The starting design is an 80-residue minibinder that lays two helices against a putative gamma-glutamylcyclotransferase from Actinomycetota.

Target sequence: MPPTSSPSPRTTSPTSGRLAPVSADPAPLFVYGSLRFPEVLHVLIDRDPTRVPASALGWRVVTLPERVYPAVIPDPHTAAPGHLLTDLTPAEWDTLDAFEADIYTLDRLTLTDGGHGWAYTCTDTPELAHQAAWSPDVFAREHLTAYVERCAAWRKRYEQAR

Starting binder: SAIEEIEEQKEELFEELVKIYKQKRKVLRELRKAAAGGGDEDTQRELRRLYRMLEDQLAIIQDKILKLYKAKQALQEEDQ

The two are predicted to dock like this:
Amino acid sequence: MPPTSSPSPRTTSPTSGRLAPVSADPAPLFVYGSLRFPEVLHVLIDRDPTRVPASALGWRVVTLPERVYPAVIPDPHTAAPGHLLTDLTPAEWDTLDAFEADIYTLDRLTLTDGGHGWAYTCTDTPELAHQAAWSPDVFAREHLTAYVERCAAWRKRYEQAR
Amino acid sequence: SAIEEIEEQKEELFEELVKIYKQKRKVLRELRKAAAGGGDEDTQRELRRLYRMLEDQLAIIQDKILKLYKAKQALQEEDQ
């Protein structure tokens, strides 16, 4: 999720390391949090990619302390709702990966229909098991407008530094 | 019951899944350190092999979990 509130520069290139497994075993990007919203995607990649509803089997979307965006954690009893971004170009993959915080790992998840999607996960933080369910409706109502502005500002800096 | 047995099996598989994710994160951290420090090629090659092995194990576990999910759905549809 976005480090837009952080002054942190892009000190490492996550595109060369974190995306290597995606190239080896291609599948759509599964989005469950702020990237579910076309407004956010539009400012990050300058278009509205194809979004297909999907659920990630055995995952739960939870709040993160002091952040408006969520994480997914393993949960044997639930499926995390979200969307597949099925038509991302390599440059768009690079942009979205650069946007995502270094705390996440990119994992290939199984969907409830048997398909697969790559998702940004944070599975080595057991404290997250106590966090409340993250609500996309609350996010849209209370945070989306300001979040889109932060994403646009991030994108402008990203393009200038390329 | 059959649904309770499915849930027990899912919980056991998820415990294994979590252990493998933790191992994978450790391997990724070691790969980043080896790449940043100019670590020897043999070490990097061994870590990449371990990462792939963990990915293969995850795929097997995820397939088992999917089959249990579908079996539960089938049982729940019979009760309707």

Helix 1 runs from the target's P74–H77 stretch, past its W59 and D107, to its T123. Helix 2 rests mainly on the target's L57, T110 and T112. Every structure and binding outcome here comes from computation, not experiment.

## Candidate 1: three sites on helix 1

What does E11K+F14A+R25L do to the starting design?

Result: The trio is expected to reduce affinity. Binder K11 lets go of target H77, A14 keeps only target P76 from phenylalanine's broader patch, and L25 cannot make arginine's hydrogen bond to target T121. The pose shifts, and no single mutation can be blamed.

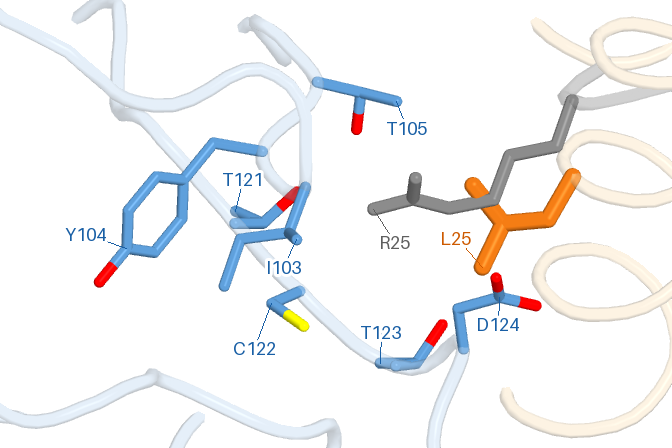
R25L near target T121 and T123, with the old side chain gray, the new one orange and target residues blue. These views use one predicted model apiece and draw its polar contacts as dashes; only those that persist from model to model count as bonds in the text.

## Candidate 2: histidine at 25

How does R25H fare alone?

Result: It is expected to enhance affinity and becomes the current lead. Arginine reached target T121 and T123, whereas histidine packs against target T105, D107, T123 and D124 and hydrogen-bonds to both aspartates. A compact, polar ring seems to suit this acidic patch.

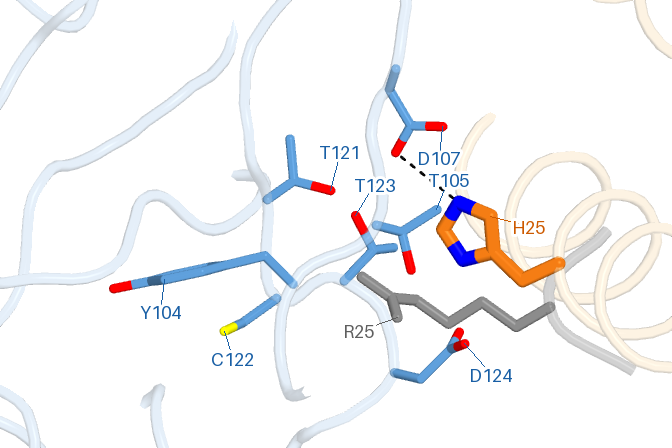
R25H among target T105, D107, T123 and D124.

## Candidate 3: isoleucine at 18

Does V18I, one carbon larger, matter?

Result: Expected affinity stays level, and the lead stands. Both branched side chains rest on target P74, and the added carbon finds no new partner.

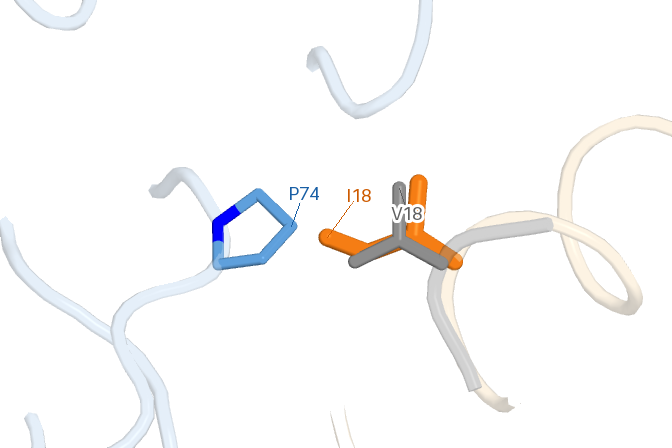
V18I beside target P74.

## Candidate 4: leucine at 14

What follows from F14L on helix 1?

Result: No real change in affinity is predicted, so the lead stays. Leucine trades phenylalanine's contacts with target G58 and P74–P76 for target L57. As the pose shifts, binder V18 picks up target P76 and binder Y21 picks up target P74, perhaps compensating.

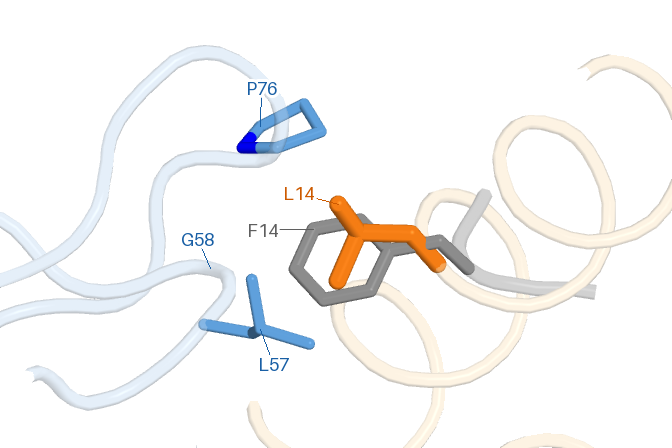
F14L near target L57, G58 and P76, with the old binder overlaid on the new pose.

## Candidate 5: lysine at 65

How does helix 2 respond to I65K?

Result: The mutation is expected to reduce affinity sharply and is dropped. Lysine still lies against target L57 and adds a hydrogen bond to its backbone, but binder Q62 loses its own to target R108. Burying a charge against leucine probably costs more than the new bond repays.

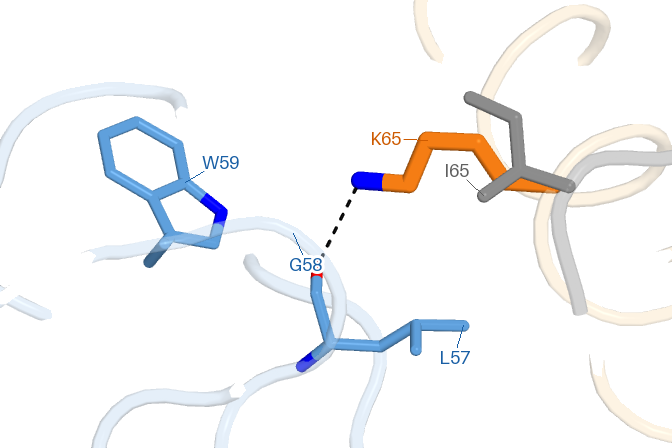
I65K beside target L57, G58 and W59.

## Candidate 6: an alanine and two phenylalanines

What about E7A+H25F+L28F, all on helix 1?

Result: This set is expected to reduce affinity and is left behind. In a shifted pose, both new rings pack on target I103 and T105. However, binder position 25 loses its hydrogen bonds to target D107 and D124, and position 7 its bond to target H77. Those losses may outweigh the added packing.

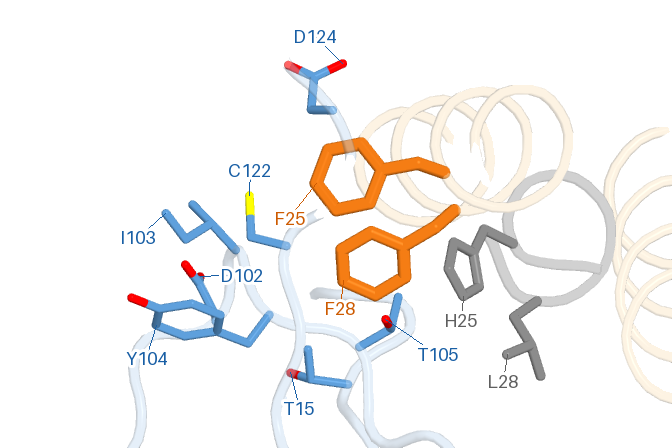
H25F+L28F near target T15, I103, T105 and D124.

## Candidate 7: leucine at 21

What happens with Y21L in the middle of helix 1?

Result: Leucine is expected to enhance affinity, joining R25H in the current lead. Like tyrosine it packs on target W59, but its other partner is target T123 instead of D107. Binder Q62 also gains a hydrogen bond to the target's T110 backbone. The smaller hydrophobic group may let the helices settle more closely.

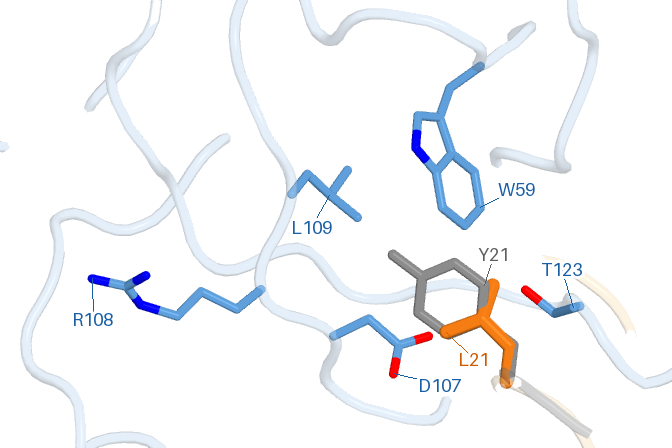
Y21L near target W59, D107 and T123.

## Candidate 8: methionine at 10

Does removing a charge with K10M make a difference?

Result: Predicted affinity holds steady, and the mutation is not kept. Lysine's hydrogen bond to the target's P76 backbone gives way to a glancing touch, while binder E11 now packs on that proline, possibly offsetting the loss.

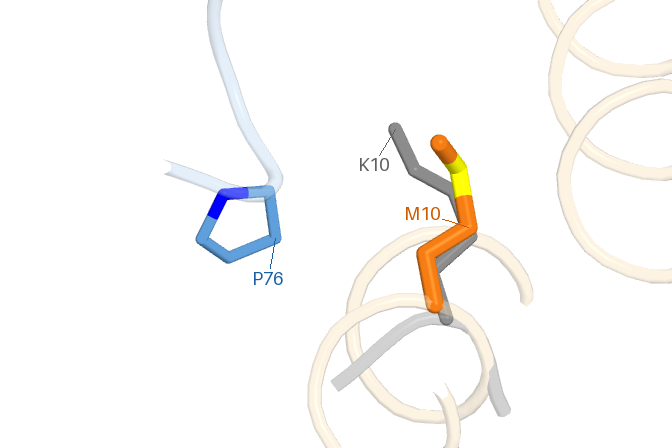
K10M beside target P76.

## Candidate 9: changes on both helices

How does F14V+Q62Y+I65V compare with the current lead?

Result: Together they are expected to enhance affinity, and all three enter the lead. Binder Y62 gives up glutamine's hydrogen bonds to target T110, but still packs there and bonds to target W59. Binder V65 stays on target L57. Binder V14 retains only target P76, which binder K10 and E11 now also pack against. Smaller side chains may allow a closer fit, though the credit cannot be divided.

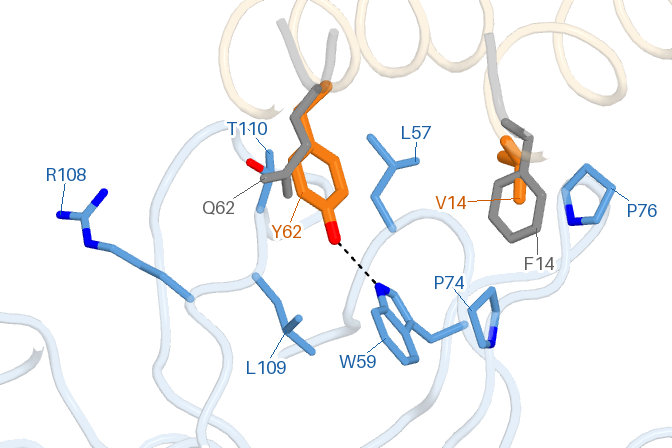
Q62Y and F14V near target W59, P76 and T110.

## Candidate 10: three similar side chains

What is the effect of K10R+R52Q+Y69F?

Result: The combination is expected to reduce affinity greatly, so the lead holds. Binder R10 forms a salt bridge with target D75, F69 adds target T78 and A79 to tyrosine's contacts, and position 52 remains unengaged. But the pose moves, binder E7 loses target H77, and binder R32 approaches the like-charged target R18. These side effects may explain the drop, whichever mutation causes them.

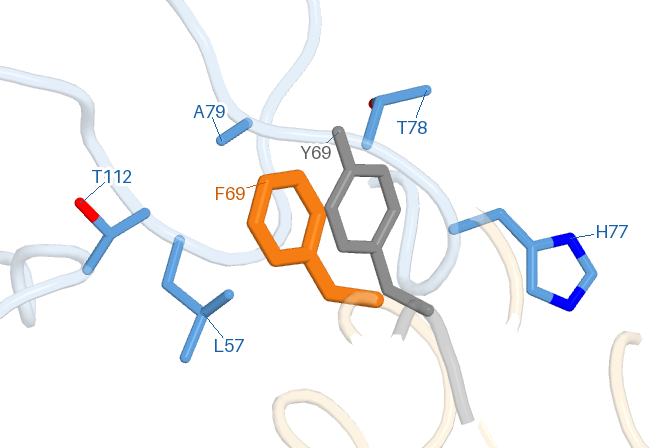
Y69F near target L57, T78, A79 and T112, with the old binder overlaid on the new pose.

## Candidate 11: arginine at 70

Does K70R on helix 2 alter anything?

Result: Affinity is expected to remain similar, leaving the lead in place. Lysine only grazes target T112, and arginine only grazes target D113 and G114, suggesting a peripheral position.

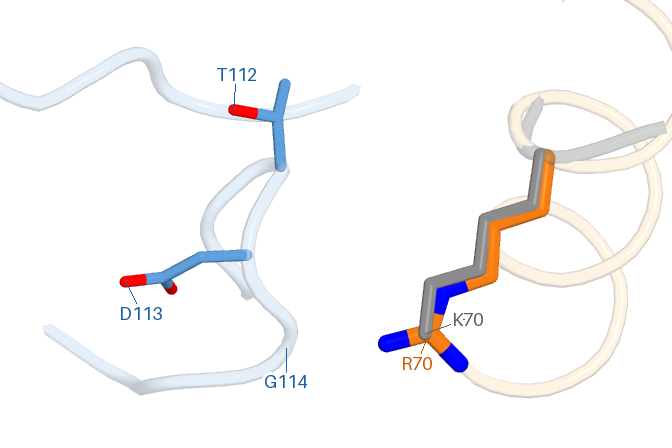
K70R near target T112, D113 and G114.

## Candidate 12: revisiting position 10

How does K10M behave in the current lead?

Result: Again the predicted effect is neutral, and lysine stays. Methionine packs on target P76 without the backbone hydrogen bond, and binder E7 loses its bond to target H77. Neither bond appears essential.

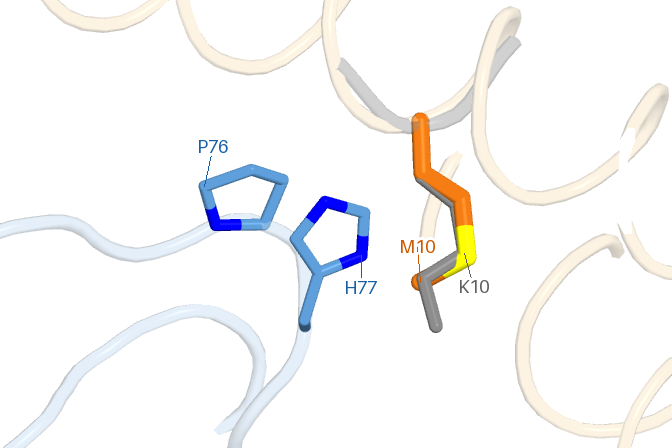
K10M beside target P76 and H77.

## Candidate 13: aspartate at 7

What does shortening an acid with E7D do?

Result: It leaves expected affinity about the same and is not adopted. Aspartate still touches target H77 but lacks glutamate's hydrogen bond, which may be worth little at this edge of the interface.

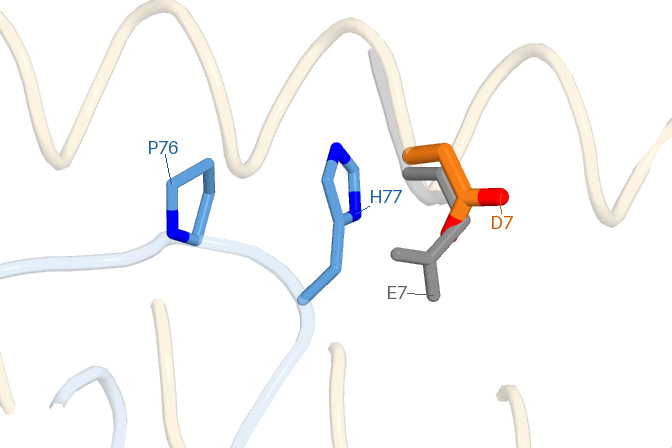
E7D beside target P76 and H77.

## Candidate 14: positions 8, 22 and 59

Does E8R+K22R+A59I change the picture?

Result: The prediction is essentially unchanged, as is the lead. None of these binder positions had a steady target contact, and afterward only R22 brushes target T123 and D124.

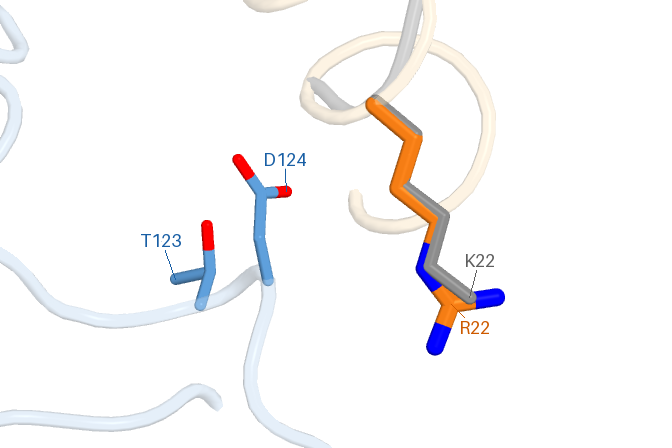
K22R near target T123 and D124.

## Candidate 15: asparagine at 69

What happens when helix 2 receives Y69N?

Result: Asparagine is expected to reduce affinity severely, and tyrosine stays. The ring covered target L57 and T112; without it, the binder cannot be placed reliably. A small polar side chain probably cannot replace that packing surface.

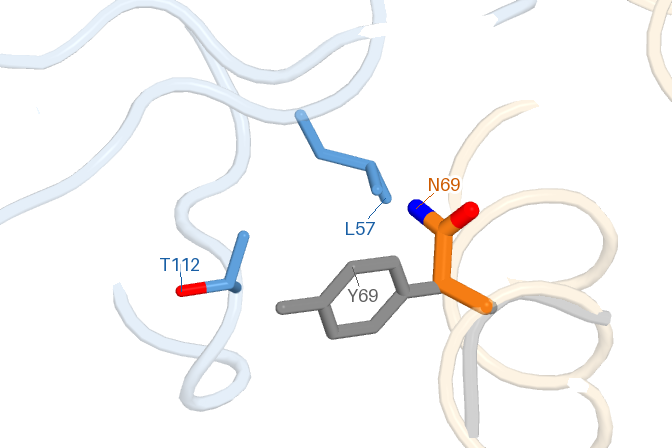
Y69N near target L57 and T112, with the variant overlaid on the earlier design's pose.

## Candidate 16: aspartate at 21

How does the interface take L21D?

Result: A large loss of affinity is predicted, and the lead keeps leucine. Aspartate abandons target W59 and sits near the negatively charged target D107 as the pose shifts. Lost hydrophobic packing and charge repulsion likely outweigh its new hydrogen bond to target T123.

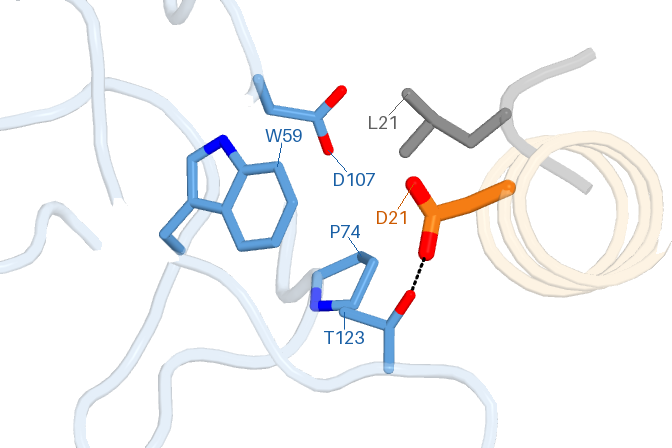
L21D among target W59, P74, D107 and T123.

## Candidate 17: positions 7, 10 and 35

What does E7D+K10M+A35E do?

Result: Expected affinity is comparable, so the lead is retained. Binder positions 7 and 10 lose their hydrogen bonds to target H77 and P76, as they do singly, and binder E35 only skims target S16 and G17.

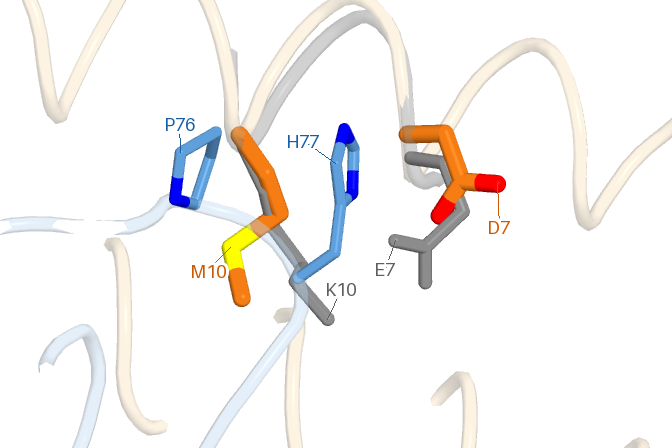
E7D+K10M near target P76 and H77.

## What this target wants

The best design is candidate 9, carrying F14V+Y21L+R25H+Q62Y+I65V. It has a confidently modelled interface and is expected to bind far more strongly than the start.

Final binder: SAIEEIEEQKEELVEELVKILKQKHKVLRELRKAAAGGGDEDTQRELRRLYRMLEDQLAIIYDKVLKLYKAKQALQEEDQ

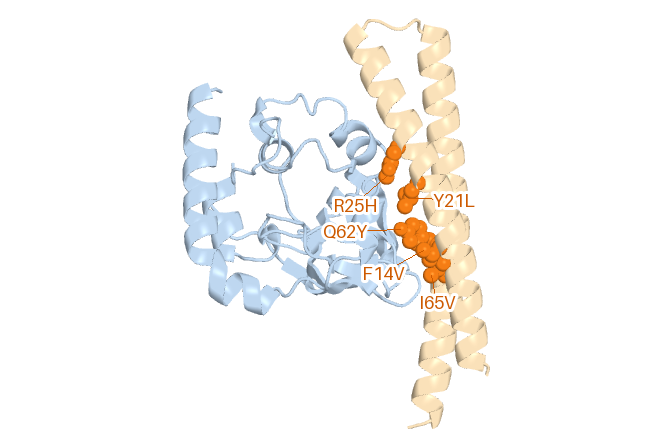
The final complex, with the target pale blue, the binder pale orange and side chains that differ from the start as orange spheres.

The predictions favor a hydrophobic center. Binder L21 covers target W59, while binder V65, L66 and Y69 gather on target L57. Position 65 appears to need a nonpolar side chain and 69 a large ring. Tyrosine at 62 links target W59 and T110, though it arrives only as part of a group.

Beside that center, the predictions favor polar partners for the target's acids. Binder H25 hydrogen-bonds to target D107 and T123, and binder K24 and R29 form salt bridges with target D107 and D124, respectively.

Around target P74–H77 there is more latitude: modest hydrophobic side chains serve at binder positions 14 and 18, and the hydrogen bonds from 7 and 10 seem dispensable. The clearest things to avoid, by these predictions, are an acid at binder position 21, a lysine at 65 and a small polar residue at 69.